A β-sheet face offers a binder little to hold: its side chains spread over a broad surface, where greasy groups must be covered without stranding the charged ones beside them. This site, on a bacterial DUF503 domain-containing protein, posed that problem for a nanobody, with aliphatic strand residues lying next to glutamates and a histidine.

Target sequence: MTIGLLEVKIKIDNSHSLKEKRMILRSLKERLRNKFNIAISEVGEQDKWQISQLCLVSVNTDKRFLNSLLCKIMEFIQNFPQIEVIDYHTEFI

Starting nanobody: QVQLQESGGGLVQAGGSLRLSCAASAATSQFLLMGWYRQAPGKERAAAAAAFYFGFTVAADSVKGRFTISRDNAKNTVYLQMNSLKPEDTAVYYCAARGIGISGAYYWGQGTQVTVSS

Co-folded model of the target and the binder:
Amino acid sequence: MTIGLLEVKIKIDNSHSLKEKRMILRSLKERLRNKFNIAISEVGEQDKWQISQLCLVSVNTDKRFLNSLLCKIMEFIQNFPQIEVIDYHTEFI
Amino acid sequence: QVQLQESGGGLVQAGGSLRLSCAASAATSQFLLMGWYRQAPGKERAAAAAAFYFGFTVAADSVKGRFTISRDNAKNTVYLQMNSLKPEDTAVYYCAARGIGISGAYYWGQGTQVTVSS
């Protein structure tokens, strides 16, 4: 079993409250879970209106499959409305 | 400098149970994940089970339904309950922890031997 880990820091454009941020994050998380077989959680910047840090996890026996999957997930996040990727990191553990 | 200390390994007959413990020298709330890896002789180290601090857990298909991972944050300890043990579960079991944050640090225990006799 190999664990594919993706940590990403994002900016949420035009968010003026934690409520607005959480609505956009909920939509992002739901779409990611529907399209990809992953677990996802906000793991940092919970008190910021326009910044979030997310952790995404998938498991597989094939590391090449996991790498391709994490790249597709990054593409999806980068193209999501109102979302800008500030930084990201991938690991296989 | 975080240290991880495993205990609970040993010799057990097939069908038996063991409970591994891993005590951390720092608050376990600082770790994104804590888990157990195992390495049999002549094989690569592989993840057996892991628990994320947000409640998500994973387990290898070969141990799913038999091994249960749990965390006790008050004791800074993670446990691996190993039931219905098989000879192929024979390995050195390592506790591992990964810090929260992008590029968080990794910590490893020394390992504990589990031997399952037929």

All structures and binding effects here were predictions from modelled interfaces, not measurements. Numbering runs sequentially along each chain, not by an antibody scheme. Each round edited the template, the best design so far.

At the start, the binder's CDR2 covered a largely hydrophobic stretch including target I3, V43, C55 and V57. CDR3 faced target E7, H89 and E91, and L32 of CDR1 lay against target L5 and C55.

## Round 1

F52→L + Y106→E was computed to be strongly unfavorable. F52 had rested on target V57, and Y106 had hydrogen-bonded to target E91; the variant had no reliable pose. Glutamate might have repelled E91, but the edits could not be separated.

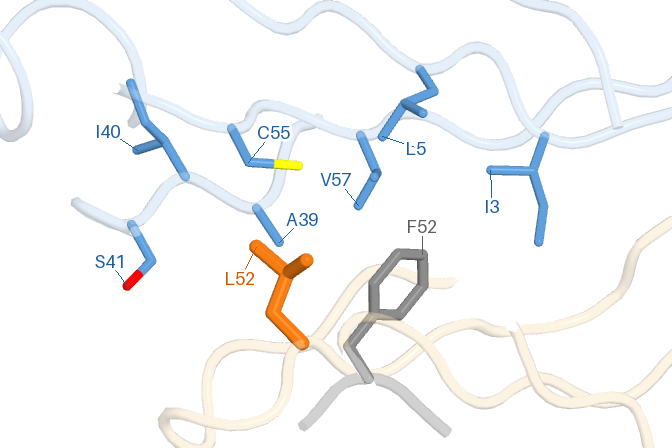
F52→L near target L5, C55 and V57, with the old side chain gray, the new one orange and target residues blue. In every panel, a dashed line is a polar contact in that particular model; the text follows the consensus of the predictions, so the two can differ.

## Round 2

The predicted effect of F52→Y + V58→P was negative. V58 had covered target M1, I3 and V59, and again no dependable pose emerged. Proline may have distorted the backbone, or the new hydroxyl may have been unwelcome near target V57.

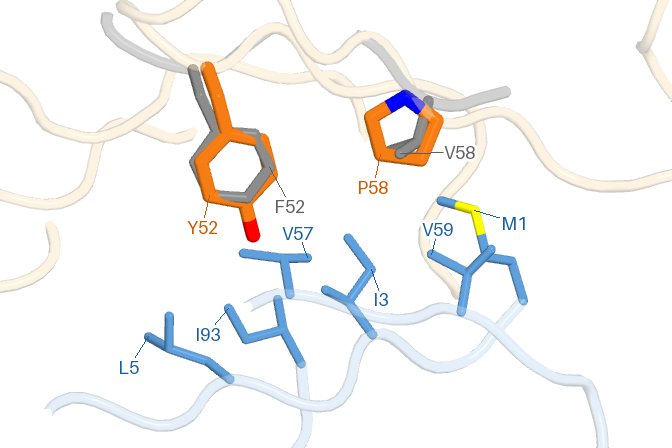
V58→P and F52→Y near target M1, I3, V57 and V59.

## Round 3

F56→Y + I100→L was computed to be favorable and became the template. Y56 kept the ring's contacts with target A39 and V57, while L100 gave up a faint touch on target V43. Binder S103 gained a hydrogen bond to target H89, a possible indirect source of the improvement.

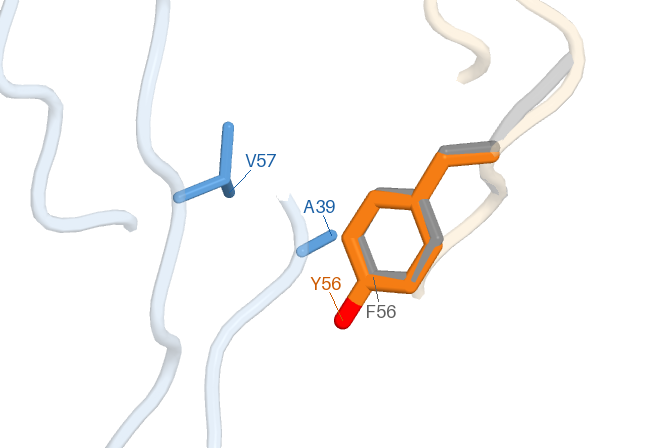
F56→Y beside target A39 and V57.

## Round 4

For L33→G + Y53→F, the prediction was negative. F53 still met target V43 but lacked the hydroxyl to hydrogen-bond with its backbone, and binder F54 lost V43. Glycine removed a marginal contact with target I93 and may have loosened CDR1.

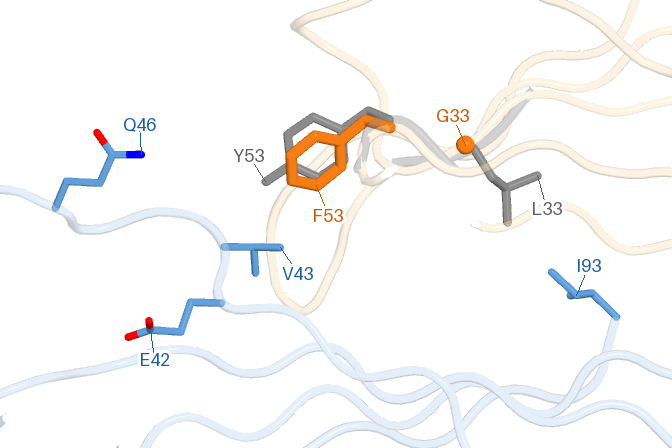
Y53→F and L33→G with target V43 and I93.

## Round 5

V58→L + R98→N + Y106→H was computed to be unfavorable. L58 kept valine's partners, and H106 still bonded to target E91, though it left target I93. Neutral N98 could not replace arginine's salt bridges to target E7 and E91, a plausible cause. Binder S103 also lost its bond to target H89.

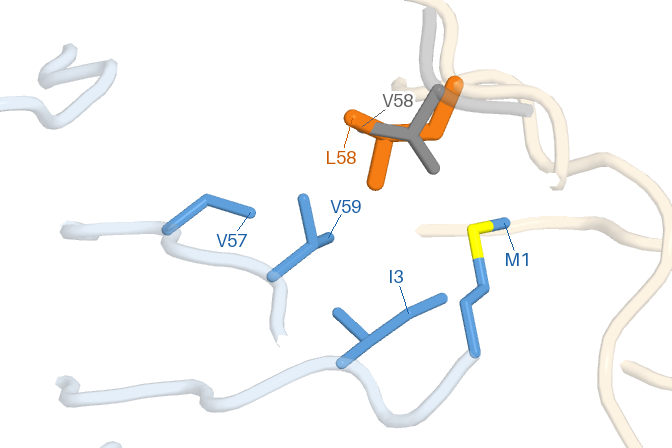
V58→L among target M1, I3, V57 and V59.

## Round 6

R98→K + G101→A + S103→G had a positive predicted effect, and all were carried forward. K98 preserved the salt bridges and added contact with target L5. G103 exchanged serine's bond to target H89 for a backbone hydrogen bond to target E7, while A101 stayed peripheral. Binder L100 gained a backbone bond to target Q53, and I102 reached target V8 and K9, suggesting that the whole loop had settled closer.

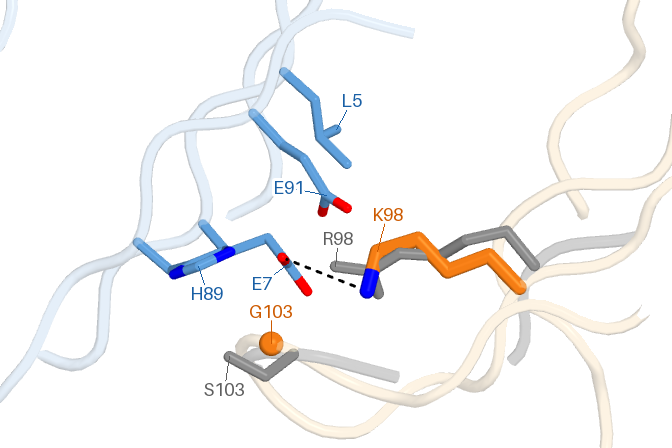
R98→K and S103→G with target L5, E7, H89 and E91.

## Round 7

The predicted effect of F52→I + Y56→V + G103→K was strongly negative. I52 only grazed target V57, and V56 kept target A39 but lost V57. K103 lay against target H89 without glycine's bond to target E7. The shorter branched side chains probably could not cover V57 as the rings had.

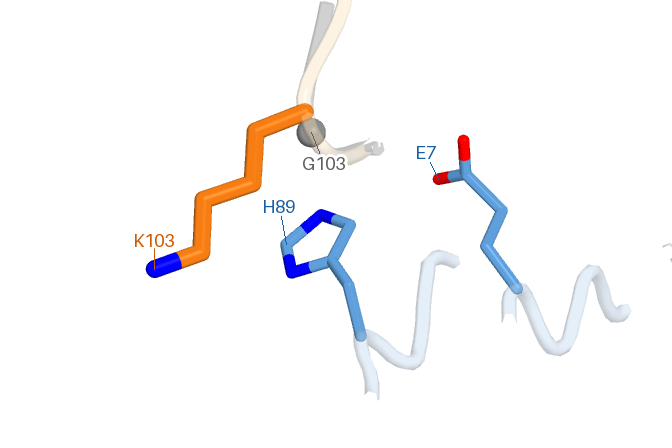
G103→K near target E7 and H89.

## Round 8

A101→S alone was computed to be neutral, and the template stayed. Like alanine, serine only brushed target E7 and Q53. Binder K98 and Y106 lost their polar links to target E91 at no evident cost, hinting that these were dispensable.

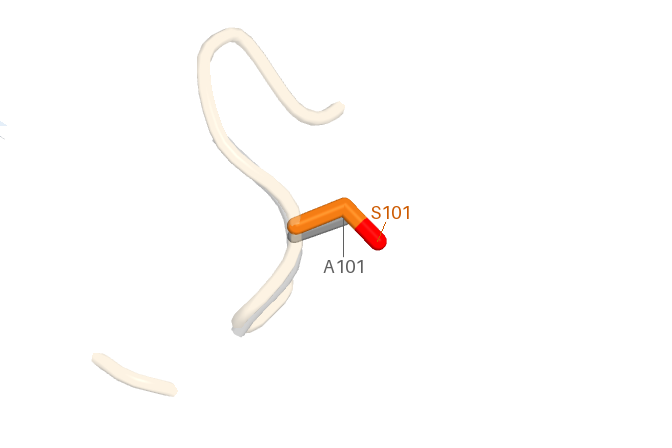
A101→S, with no target residue close enough to be drawn.

## Round 9

Y53→I + A101→S was computed to be favorable, giving a new template. Since A101→S alone had been neutral, isoleucine was the likelier contributor, although it touched target V43 less than tyrosine had. Binder L32 gained target E7 and V43, and F52 gained target C55, so removing the ring may have let its neighbors sit closer.

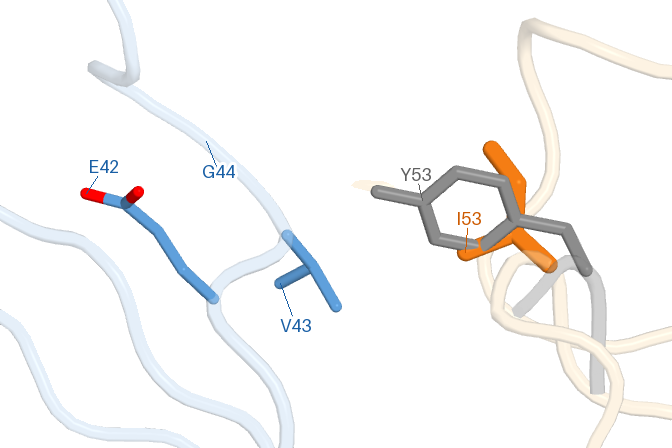
Y53→I beside target E42, V43 and G44.

## Round 10

With A50→W + F54→T, the predicted effect was strongly negative. F54 had spanned target S41, V43 and C55; threonine retained only S41. W50 reached target I93, whereas alanine had grazed target I3. Binder K98 and Y106 also lost contacts, so both uncovered surface and added bulk were suspects.

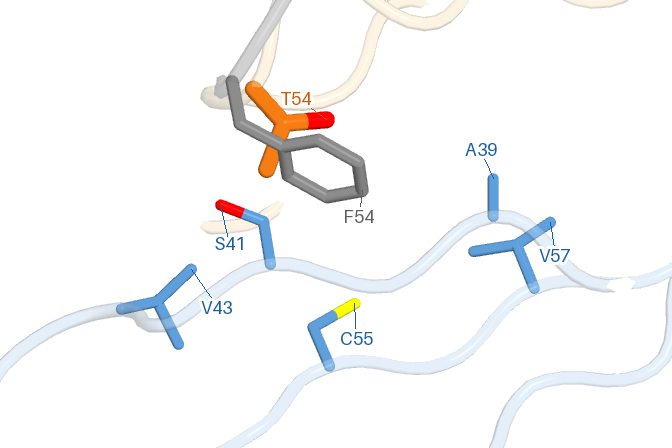
F54→T facing target S41, V43 and C55.

## Round 11

L32→T + L33→I was computed to be unfavorable. L32 had bridged target L5, E7, V43 and C55, but the smaller, polar threonine held only C55. I33 picked up L5, apparently too little compensation.

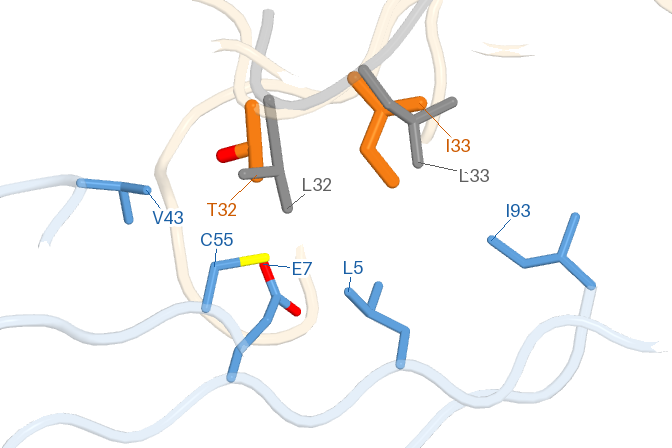
L32→T and L33→I with target L5, E7, V43, C55 and I93.

## Round 12

V58→P + I102→K had a strongly negative predicted effect. I102 had nestled among target E7, V8, K9, Q53, Y88 and H89, and no trustworthy pose remained. Lysine may have been repelled by K9, but proline at 58 had also accompanied a lost pose in round 2.

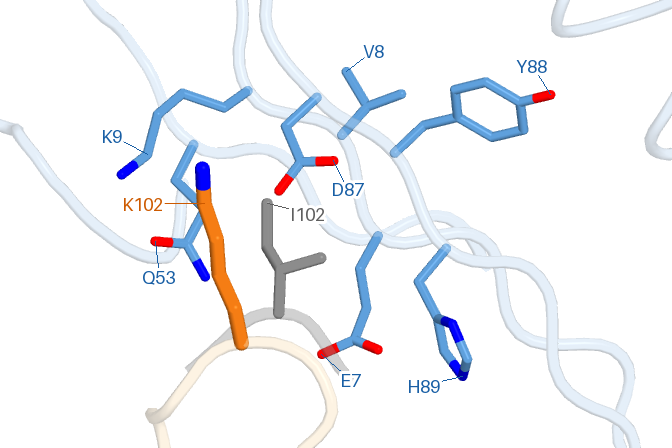
I102→K near target E7, K9 and H89, with the variant laid onto the template's pose.

## Round 13

L32→D + G103→Y was computed to be highly unfavorable. The model could not place this variant with confidence. Aspartate would have put a negative charge beside target E7 and the hydrophobic L5 and V43, while tyrosine may have crowded the spot where G103 bonded to E7.

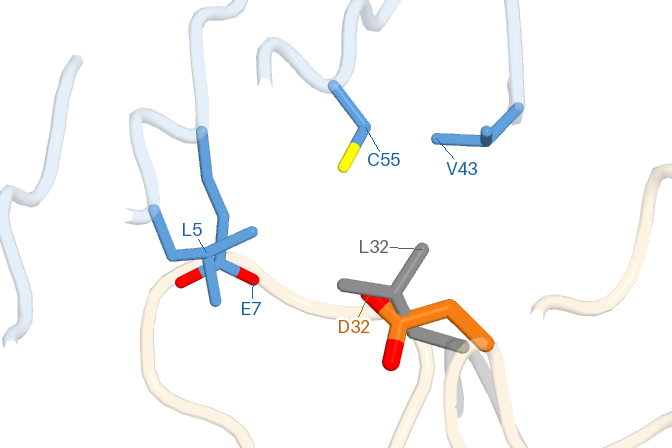
L32→D near target L5, E7, V43 and C55, with the variant laid onto the template's pose.

## Round 14

L33→I + I53→T made essentially no predicted difference and was not kept. Both positions remained marginal, 33 near target L5 and I93, and 53 near target V43, although a few contacts elsewhere lapsed. This tolerance pointed back to L32→T as the likelier problem in round 11.

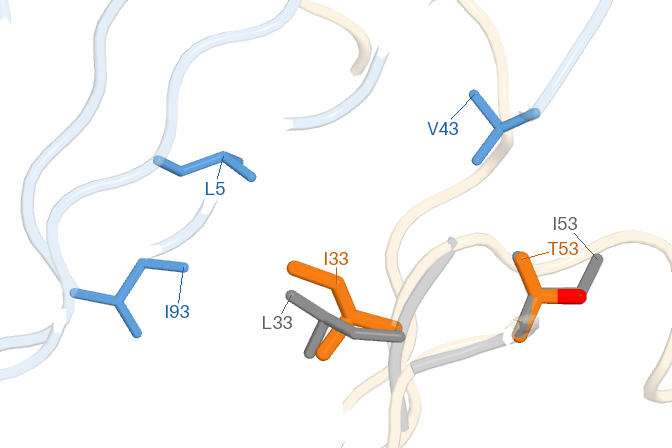
L33→I and I53→T with target L5, V43 and I93.

## Round 15

The prediction for L32→Y + F52→I + L100→W was strongly negative. Y32 hydrogen-bonded to target E7 but abandoned target L5 and V43, and I52 lost target C55 and V57. W100 added contact with V43, yet binder F54 and Y56 shed contacts and framework R45 approached the like-charged target K63. The added bulk may have shifted the whole binder.

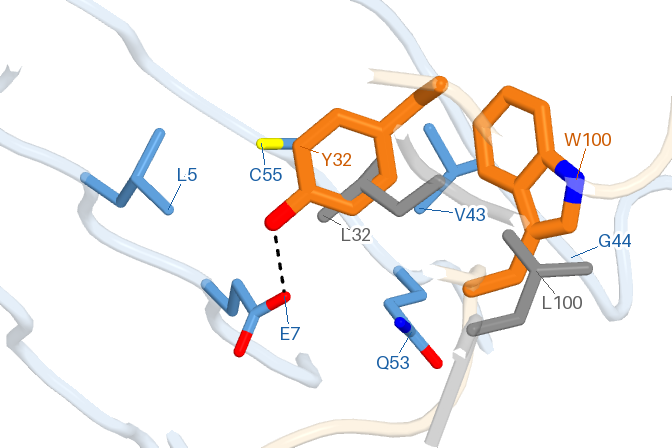
L32→Y and L100→W with target L5, E7, V43, Q53 and C55.

## Round 16

L32→M + G103→A was computed to be unfavorable, conservative though both edits were. M32 kept target V43 and C55 but lost L5 and E7, and binder F52 slipped off C55. A103 retained the backbone bond to E7 and added target H89. Leucine's branched shape seemed the better fit, although alanine could not be excluded as a cause.

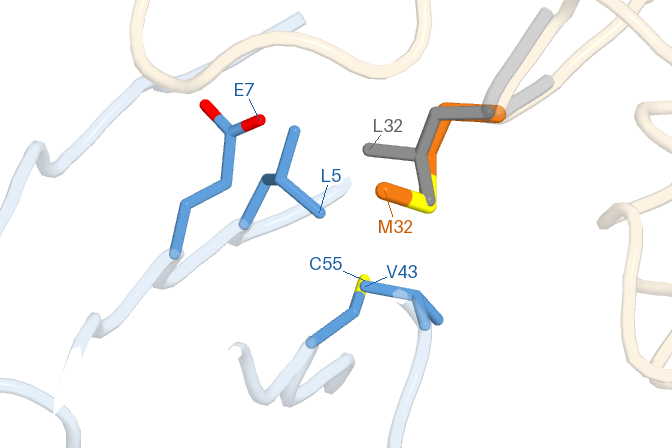
L32→M among target L5, E7, V43 and C55.

## Round 17

Y106→S alone had a positive predicted effect and entered the template. Serine surrendered tyrosine's hydrogen bond to target E91 and its contact with target I93. Binder L33 now rested on I93, and framework A47 on target M1. The ring may have been obstructing a closer fit.

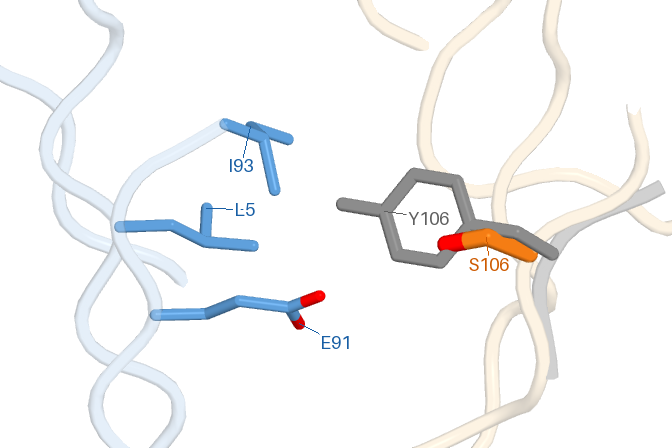
Y106→S near target L5, E91 and I93.

## Round 18

I53→Y + T57→I was computed to be unfavorable. Binder position 57 made no stable contact before or after. Y53 regained target V43, but binder L32 lost it, L33 lost target I93, and F52 lost target C55. This partly reversed round 9, supporting the inference that a ring at 53 hindered its neighbors.

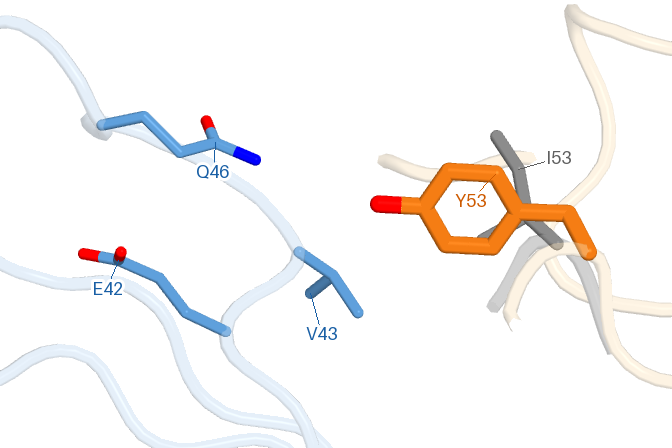
I53→Y beside target E42, V43 and Q46.

## The final design

The round 17 template was the overall best, predicted to bind far better than the start and with a confidently modelled interface. It carried Y53→I, F56→Y, R98→K, I100→L, G101→S, S103→G and Y106→S.

Final sequence: QVQLQESGGGLVQAGGSLRLSCAASAATSQFLLMGWYRQAPGKERAAAAAAFIFGYTVAADSVKGRFTISRDNAKNTVYLQMNSLKPEDTAVYYCAAKGLSIGGASYWGQGTQVTVSS

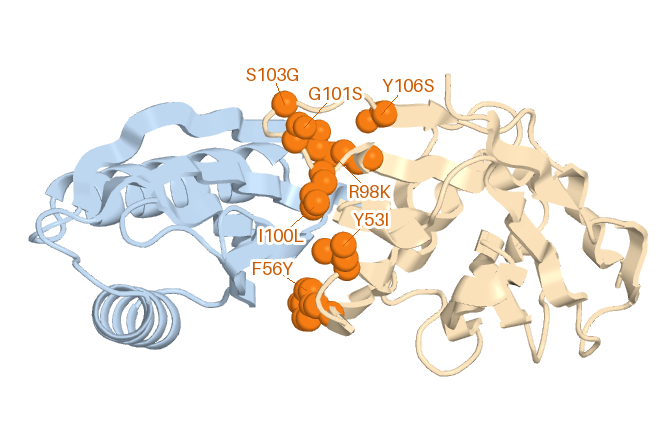
The final complex, with the target pale blue, the binder pale orange and side chains that differ from the start as orange spheres.

## What the target wants

The predictions favored continuous hydrophobic cover: binder L32 across target L5, V43 and C55, aromatic rings at 52, 54 and 56 over target A39, S41, V43, C55 and V57, and an aliphatic residue at 58 against target M1, I3 and V59. On the polar side, they favored a cation at binder 98 facing target E7 and E91, I102 between target K9 and H89, and backbone hydrogen bonds from L100 and G103 to target Q53 and E7.

At binder 53 and 106, smaller side chains were preferred to tyrosine, even at the cost of direct contacts. Variants with proline at 58, charge at 32 or 102, bulk at 50 or 103, or without the rings at 52, 54 or 56 fared poorly in the predictions. Those edits always came with others, so they are cautions rather than isolated effects.